# Sequence changes at a modelled antibody interface on a citrate/malate response regulator

The target is a response regulator of citrate/malate metabolism from Actinomycetes; the chain studied may be one domain of it. The binder is an antibody Fv, a heavy and a light variable domain.

Target sequence: MQTAELVRDALHSADDDLSATECAASTGLSRVSARRYLEHFAESGTAEVRLKYGTAGRPERRYHWIGT

Starting binder sequence: VH: QVQLVQSGAEVKKPGASVKVSCKASGYTDTRYEDSWVRQAPGQGIEWMGWISDNSSRTNYAQKVQGRVTMTTDRSTSTAYMDLRSLRSDDTAVYYCARRLLRRSRSGGGGSFMQVWGQGTTVTVSS VL: DVVMTQSPLSLPVTLGQPASISCRSSQSSLNLLGAPSLNWFQQRPGQSPRRLIYKGDKRVSGVPDRFSGSGSGTDFTLKISRVEAEDVGFYYCMQRFKMRYTFGGGTKVEIK

Backbone model:
Amino acid sequence: MQTAELVRDALHSADDDLSATECAASTGLSRVSARRYLEHFAESGTAEVRLKYGTAGRPERRYHWIGT
Amino acid sequence: QVQLVQSGAEVKKPGASVKVSCKASGYTDTRYEDSWVRQAPGQGIEWMGWISDNSSRTNYAQKVQGRVTMTTDRSTSTAYMDLRSLRSDDTAVYYCARRLLRRSRSGGGGSFMQVWGQGTTVTVSS
Amino acid sequence: DVVMTQSPLSLPVTLGQPASISCRSSQSSLNLLGAPSLNWFQQRPGQSPRRLIYKGDKRVSGVPDRFSGSGSGTDFTLKISRVEAEDVGFYYCMQRFKMRYTFGGGTKVEIK
């Protein structure tokens, strides 16, 4: 199975959105690898990114399935 | 309030085809993905597949692979499910269900299969 | 393909008493951490299904808090803390995996 398909499956299966950490946990990939694929899908329009602001640090990037 | 309205009941012979439509009442400016499921008399729910609103992706259940074609017309917000080579065990109520693919405005995951059609009874008998 | 097994198939229950429905998935839970794809649907007599629970334990907006989901891995449970007359109907678990959906066989809840 191609790594891109694992990430696509995880993204599609998320009921709302997911972070790179959540995607990595779901797919068994490293966080860095999961983020690379998620950003690719965001760049291609298959996903959209929303920034979630918390009480600390930089905002969390959350990826939302759009499909193409 | 979006509602999905499906085409009327159908009676077919074995070997024929049926095409069920599913139209949103009202328009939406968001992306969506439509699933088709069916429920034989006295039986549970069986997923048949889903299609993206622009018809760019489909995914069919193995049991109906090769006999089903799903299409969509985004301009009318209508989805279609065409099932060919009908058999008596295709007798069922067919439902469409819509997943709205919107930016997270409410934050919840309540959009997946949130909107359902009323069902279309398809009877296949000789 | 994923197989979803529900038990019991029929669940007669007294009004006001709890009900518990089990669902087991043939798909390993090793890669479902943090984002379970497990859903629960209700189908009242003569009606289309509606979703009650997503991500295994989260209620859809408008679903009464007497409904709760739990479980992890391959084993999940839907509980109704106090069954009301309107809860009669069929309940289905459903898992999304590899962009495909699989429903369980269903559990009929009825008032005895």

Binder residues carry the prefix H: or L: for heavy or light chain, and residues without a prefix belong to the target. Numbering runs sequentially along each chain as shown, not by an antibody scheme.

The site combines a helix running from Glu5 to Ser13, an acidic loop at Asp15, Asp16 and Asp17, and the end of the chain from His64 to Thr68. In the starting model the heavy chain covers the chain end: H:Glu33 hydrogen-bonds to His12 and Trp65, and H:Leu101 packs on Trp65 and Ile66. The light chain faces the helix and the acidic loop. There L:Arg51 and L:Arg96 form salt bridges with Asp15, L:Lys55 forms one with Asp16, and L:Met99 packs on Arg8, His12 and Trp65.

Every structure and every statement about binding here is computed from a modelled interface, not measured. Each step is compared with the reference, the best design so far.

## Step 1. H:R102H + H:G108R + L:R96S

In the reference, the backbone of H:Arg102 hydrogen-bonds to His64, and H:Gly108 lies just within reach of Asp16. L:Arg96 packs on Ser13, hydrogen-bonds to its backbone and forms a salt bridge with Asp15. Summed up in a word, the combination is predicted to be worse, and the reference stands. The model gives no reliable placement for the new side chains. Serine carries no charge to pair with Asp15, which may contribute, but the three changes cannot be separated.

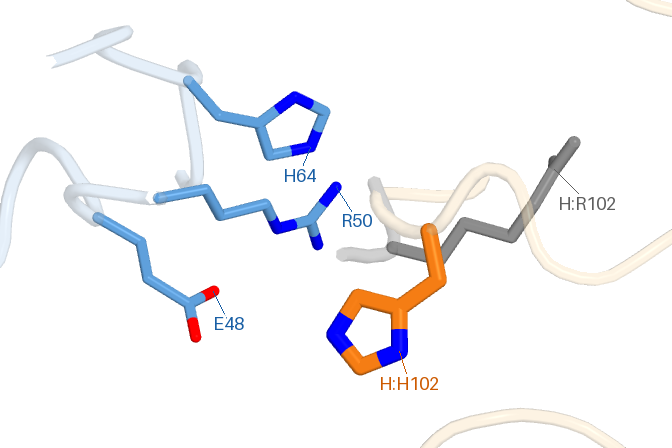
Close-up of H:R102H with target residues Glu48, Arg50 and His64; the old side chain is gray, the new one orange and the target's residues blue. Only one of the repeated predictions is pictured each time, with dashes for its possible hydrogen bonds; the text counts only contacts that most of the models share.

## Step 2. H:L101F + L:N31F + L:F97M

H:Leu101 packs on Trp65 and Ile66. L:Asn31 only grazes Ser26, and L:Phe97 has no steady contact with the target. Compared with the reference, the combination is predicted to preserve affinity, so the reference is kept. H:Phe101 still packs on Trp65 and Ile66 and adds Gly67, as might be expected when one large nonpolar side chain replaces another. L:Phe31 finds no steady contact, and L:Met97 lightly meets Ser13. Elsewhere, H:Ser111 gains hydrogen bonds to the backbone of Asp15, while H:Arg31, H:Glu33 and H:Ser56 lose bonds to Gly67, Trp65 and Thr68.

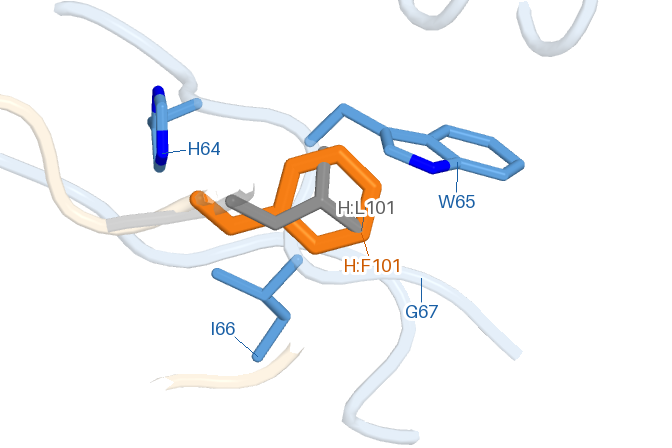
Close-up of H:L101F with target residues His64, Trp65, Ile66 and Gly67.

## Step 3. H:S104P + H:F112G + L:N31K

All three original residues sit at the margin of the interface: H:Ser104 lightly touches Arg50, H:Phe112 touches Asp15, and L:Asn31 touches Ser26. The predicted verdict on the combination is unfavorable, and the reference is unchanged. No dependable pose is available for the new side chains. Such slight original contacts do not explain the loss, and nothing here shows which change is responsible.

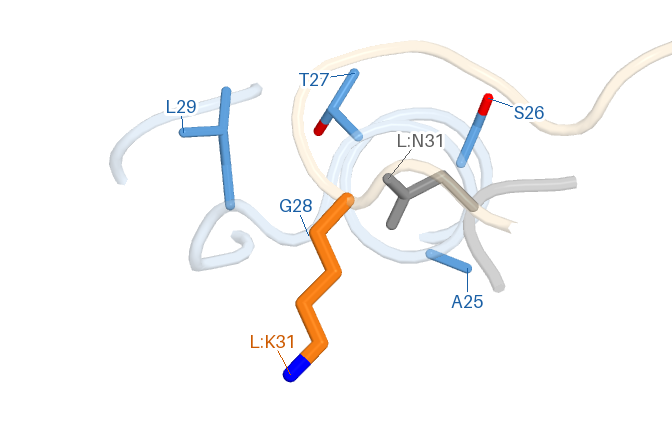
Close-up of L:N31K, the variant laid onto the earlier design's pose, with target residues Ala25, Ser26, Thr27, Gly28 and Leu29.

## Step 4. H:F112E

This single change falls in the third heavy-chain loop, where H:Phe112 makes slight contact with Asp15. Carrying glutamate there, the binder is predicted to interact with the target more weakly than the reference does, and the change is dropped. The placement of H:Glu112 is uncertain. A likely reason is charge, since glutamate brings a negative group towards the negative Asp15.

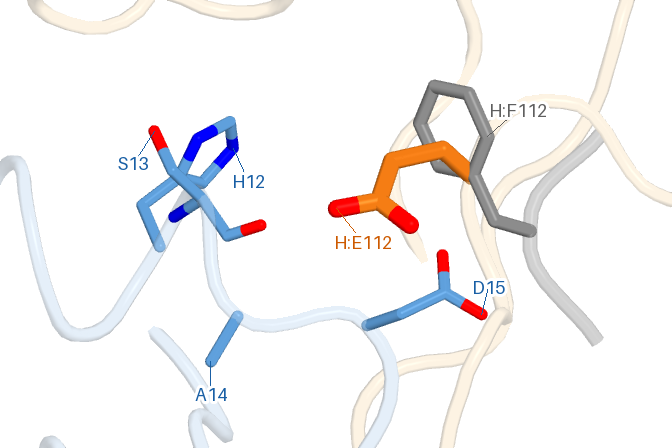
Close-up of H:F112E, the variant laid onto the earlier design's pose, with target residues His12, Ser13, Ala14 and Asp15.

## Step 5. L:S37G

L:Ser37, in the first light-chain loop, lightly touches Ser13. In a word, the predicted effect of glycine is better, and L:S37G is carried forward into a new reference. L:Gly37 touches Ser13 no more closely than serine did. Around it, the side chain of L:Arg96 gains a hydrogen bond to the backbone of Ala14. However, L:Lys55 loses its salt bridge with Asp16 and comes near the like-charged Arg62, and the backbone bond from H:Arg102 to His64 disappears. These contacts do not account for the gain.

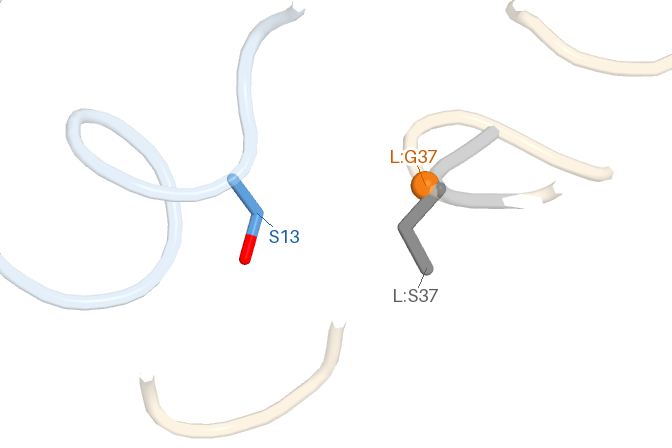
Close-up of L:S37G with target residue Ser13.

## Step 6. H:L101P + L:Y54F

H:Leu101 packs on Trp65 and Ile66, and L:Tyr54, a framework residue, packs on Asp15. Relative to the reference, the pair is predicted to reduce affinity by a large margin, and neither change is kept. The model cannot place either new side chain with confidence. Proline is smaller than leucine and stiffens the chain, which may disturb the nonpolar contact, but the share due to L:Y54F is unknown.

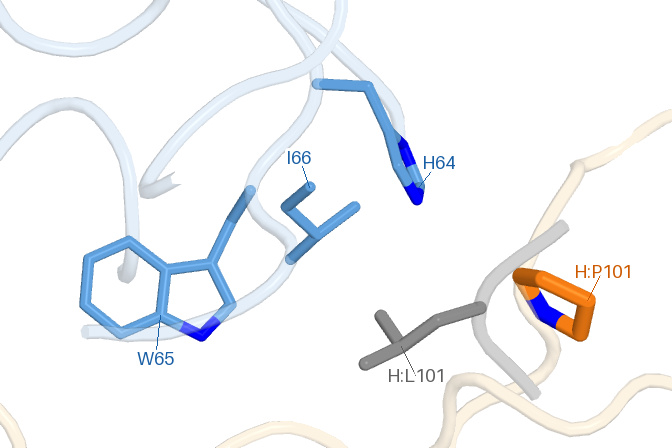
Close-up of H:L101P with target residues His64, Trp65 and Ile66.

## Step 7. H:G107T + L:Y101F

H:Gly107 passes close to Asp16 with little real contact, while L:Tyr101 packs on His12. The predicted verdict on the pair is strongly unfavorable, and the reference remains in place. Neither new residue has a trustworthy position in the model. Phenylalanine keeps the aromatic ring of tyrosine, so the listed packing does not explain so large a loss. The added bulk of threonine in the loop is one possible cause.

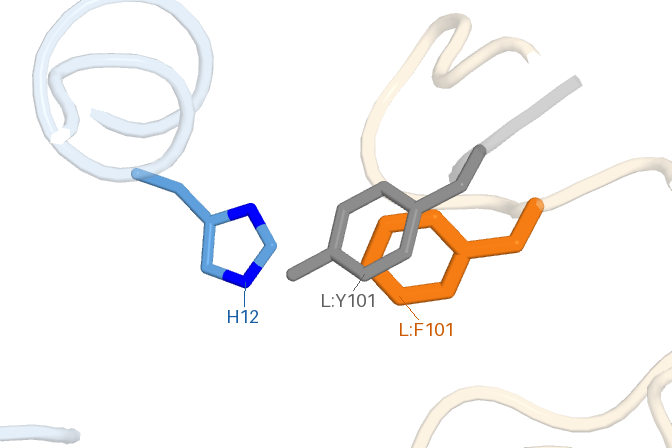
Close-up of L:Y101F with target residue His12.

## Step 8. L:P36L + L:R96K + L:M99F

L:Pro36 barely meets Ser13. L:Arg96 packs on Ser13 and Asp15, hydrogen-bonds to the backbone of Ser13 and Ala14, and forms a salt bridge with Asp15. L:Met99 packs on Arg8, Asp9, His12 and Trp65. With these changes the binder is predicted to form a far stronger interaction than the reference, and all three are carried forward. L:Leu36 now packs on Ala10, Ser13 and Ala14, L:Lys96 hydrogen-bonds to the backbone of His12 and Ser13, and L:Phe99 covers the same residues as methionine did. The wider nonpolar contact of L:Leu36 probably helps, though the step does not isolate it.

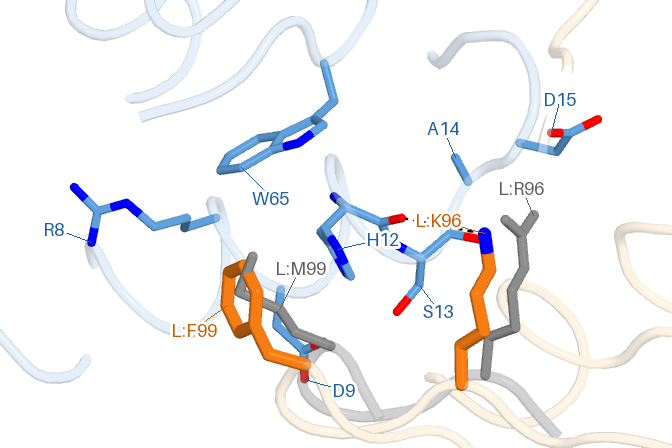
Close-up of L:M99F and L:R96K with target residues Arg8, Asp9, His12, Ser13, Ala14, Asp15 and Trp65.

## Step 9. H:N54L + L:L32I + L:Y54R

H:Asn54 grazes Thr68, and L:Leu32 lies loosely against the stretch from Ala25 to Gly28. L:Tyr54 packs on Asp16 and hydrogen-bonds to it. In a word, the combination is predicted to be worse, and the reference is retained. H:Leu54 only skims Ile66 and Gly67, L:Ile32 packs on Thr27, and L:Arg54 forms a salt bridge with Asp16. Meanwhile H:Leu101 loses its backbone bond to His64, and H:Arg102 its salt bridge with Glu48. The new charge pairing perhaps fails to repay these losses; the changes responsible remain unresolved.

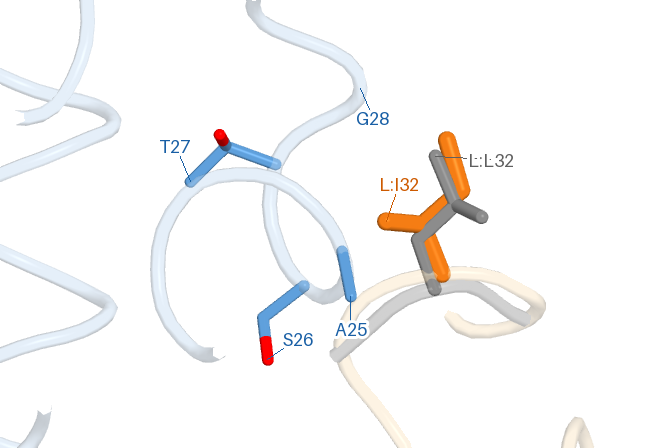
Close-up of L:L32I with target residues Ala25, Ser26, Thr27 and Gly28.

## Step 10. L:L33G + L:F99I

L:Leu33 packs on Ser26, while L:Phe99 packs on Arg8, Asp9, His12 and Trp65. Against the reference, the pair is predicted to reduce affinity, and both changes are set aside. L:Gly33 has no steady contact, and L:Ile99 keeps only Asp9 and His12. L:Asn31 moves onto Ser26 and L:Lys98 onto Met1, but L:Lys98 loses its backbone bond to Asp9. The smaller, non-aromatic isoleucine plausibly covers less of the target, although L:L33G may share the blame.

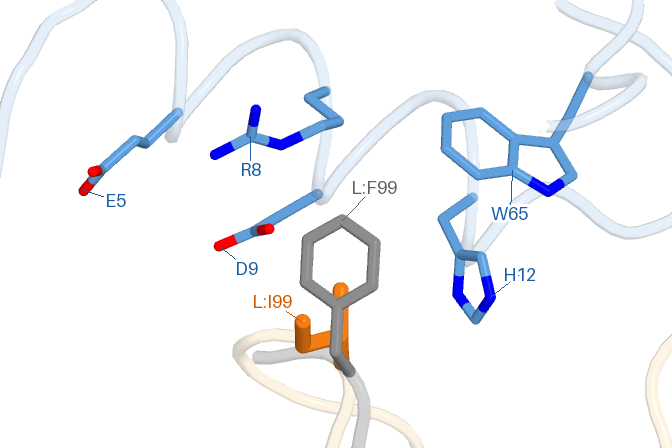
Close-up of L:F99I with target residues Glu5, Arg8, Asp9, His12 and Trp65.

## Step 11. L:L30Y

L:Leu30 belongs to the first light-chain loop but makes no steady contact with the target. The predicted verdict on tyrosine is neutral, and the reference does not change. L:Tyr30 also stays clear of the target, which fits the absence of an effect. Nearby, L:Leu33 gains packing on Asp9, and L:Leu36 shifts from Ser13 to Ser26.

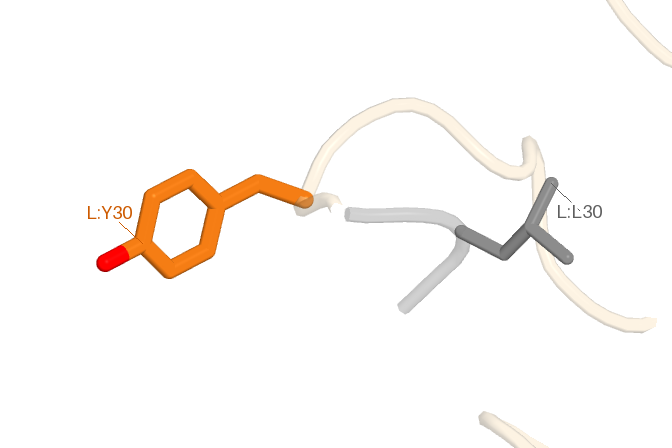
Close-up of L:L30Y, the old binder laid onto the new pose, with no target residue close enough to be drawn.

## Step 12. H:R99S + H:S111P

The side chain of H:Arg99 hydrogen-bonds to the backbone of His12, and the backbone of H:Ser111 bonds to Asp15. Carrying both changes, the binder is predicted to match the reference, which is kept. H:Ser99 is too short to hold a steady contact. H:Pro111 packs on Asp15, and the backbone of neighbouring H:Gly110 now bonds to the same residue. This substitution of one Asp15 contact for another may offset the loss at H:99.

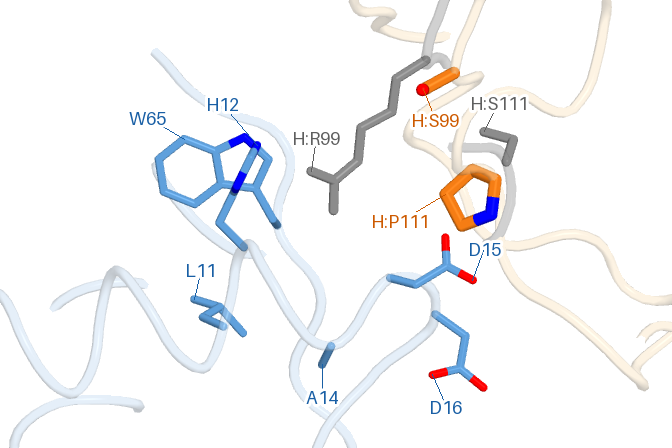
Close-up of H:R99S and H:S111P with target residues Leu11, His12, Ala14, Asp15, Asp16 and Trp65.

## Step 13. H:S52N + H:F112A

H:Ser52 has no steady contact, whereas H:Phe112 packs on Asp15 and bonds to it through its backbone. In a word, the pair is predicted to be better, and both changes enter the new reference. The side chain of H:Asn52 hydrogen-bonds to the backbone of Ile66. Beside it, H:Asn54 packs on Ile66 and bonds to the backbone of Gly67, and H:Ser55 packs on Thr68. H:Ala112 keeps only slight contact with Asp15 and Asp16. The longer polar side chain at H:52 probably favours the chain end, but the contribution of H:F112A is not isolated.

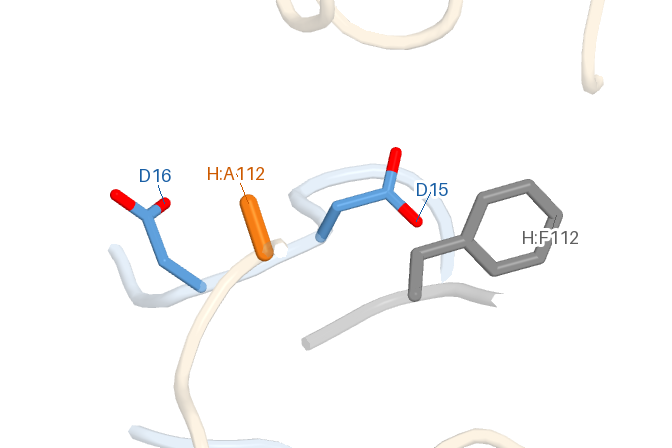
Close-up of H:F112A, the old binder laid onto the new pose, with target residues Asp15 and Asp16.

## Step 14. H:E33L

H:Glu33 hydrogen-bonds to His12 and Trp65. Compared with the reference, leucine is predicted to reduce affinity, and glutamate stays. H:Leu33 packs on Trp65 but cannot form the side-chain hydrogen bonds, a probable reason for the decline. H:Arg99 gains a salt bridge with Asp15, and L:Tyr101 a hydrogen bond to His12, yet H:Asn54 loses its contacts with Ile66 and Gly67.

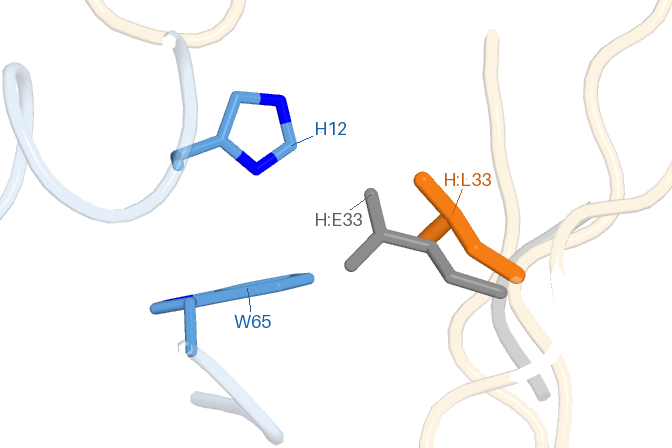
Close-up of H:E33L with target residues His12 and Trp65.

## Step 15. H:S55I + H:R99L + L:L36G

H:Ser55 packs on Thr68. H:Arg99 packs on Trp65 and hydrogen-bonds to the backbone of His12 and Ala14, while L:Leu36 packs on Ala10 and Ala14. The predicted verdict on the combination is strongly unfavorable, and the reference holds. The new side chains have no well-defined positions. Glycine removes the nonpolar side chain at L:36, which may matter, but the step does not divide the loss among its changes.

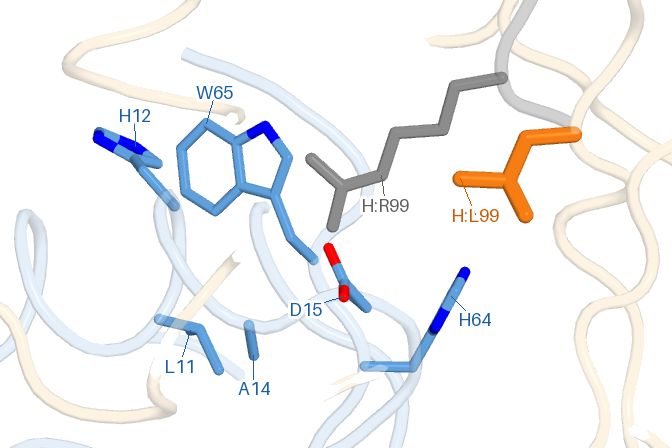
Close-up of H:R99L with target residues Leu11, His12, Ala14, Asp15, His64 and Trp65.

## Step 16. H:E33D + H:N52T + H:L101N

H:Glu33 bonds to His12 and Trp65, and the side chain of H:Asn52 to the backbone of Ile66. H:Leu101 packs on Ile66 and bonds to His64 through its backbone. Carrying these changes, the binder is predicted to interact far more weakly than the reference, and none is adopted. H:Asp33 barely reaches Trp65, H:Thr52 only brushes Thr68, and H:Asn101 keeps Ile66 but loses His64. H:Trp50 also leaves His12. Aspartate is shorter than glutamate, which may explain the contacts lost at H:33; the other changes may contribute equally.

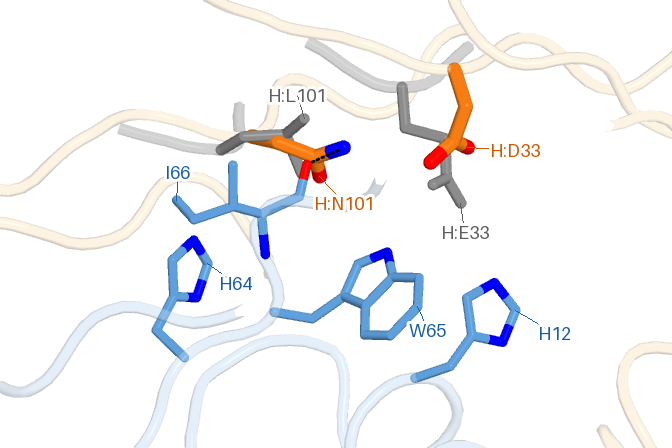
Close-up of H:L101N and H:E33D with target residues His12, His64, Trp65 and Ile66.

## The final design

The best design is the reference set in step 13. It carries H:S52N, H:F112A, L:P36L, L:S37G, L:R96K and L:M99F, and is predicted to bind far better than the starting Fv.

Final binder sequence: VH: QVQLVQSGAEVKKPGASVKVSCKASGYTDTRYEDSWVRQAPGQGIEWMGWINDNSSRTNYAQKVQGRVTMTTDRSTSTAYMDLRSLRSDDTAVYYCARRLLRRSRSGGGGSAMQVWGQGTTVTVSS VL: DVVMTQSPLSLPVTLGQPASISCRSSQSSLNLLGALGLNWFQQRPGQSPRRLIYKGDKRVSGVPDRFSGSGSGTDFTLKISRVEAEDVGFYYCMQKFKFRYTFGGGTKVEIK

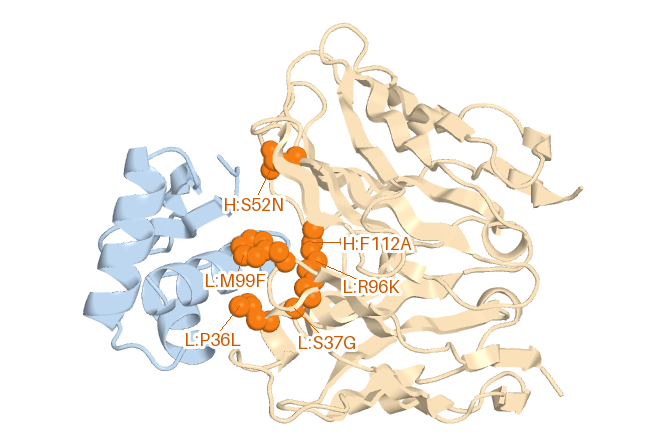
The whole final complex, with the target pale blue, the binder pale orange and the side chains that differ from the start as orange spheres.

## What this target wants from a binder

At the chain end, the predictions favor glutamate at H:33, where leucine alone is worse and aspartate appears only in a losing combination. They favor asparagine at H:52, which reaches the backbone of Ile66, and a large nonpolar residue at H:101, where phenylalanine is tolerated but proline and asparagine occur in poor combinations.

Along the helix, they favor leucine at L:36 and an aromatic residue at L:99, though both gains come from a shared step. Glycine at L:37 is favored on its own, for reasons the contacts do not reveal. The acidic loop suits positive side chains: L:Arg51, L:Lys55 and L:Lys96 all form salt bridges there in the final model.

The clearest thing to avoid is a negative charge at H:112, close to Asp15. Alanine there belongs to an improved pair and glycine to a losing trio, so small size alone is no rule. L:Tyr54 and L:Tyr101 are best left alone, since their replacements appear only in losing combinations. L:30 seems free to vary.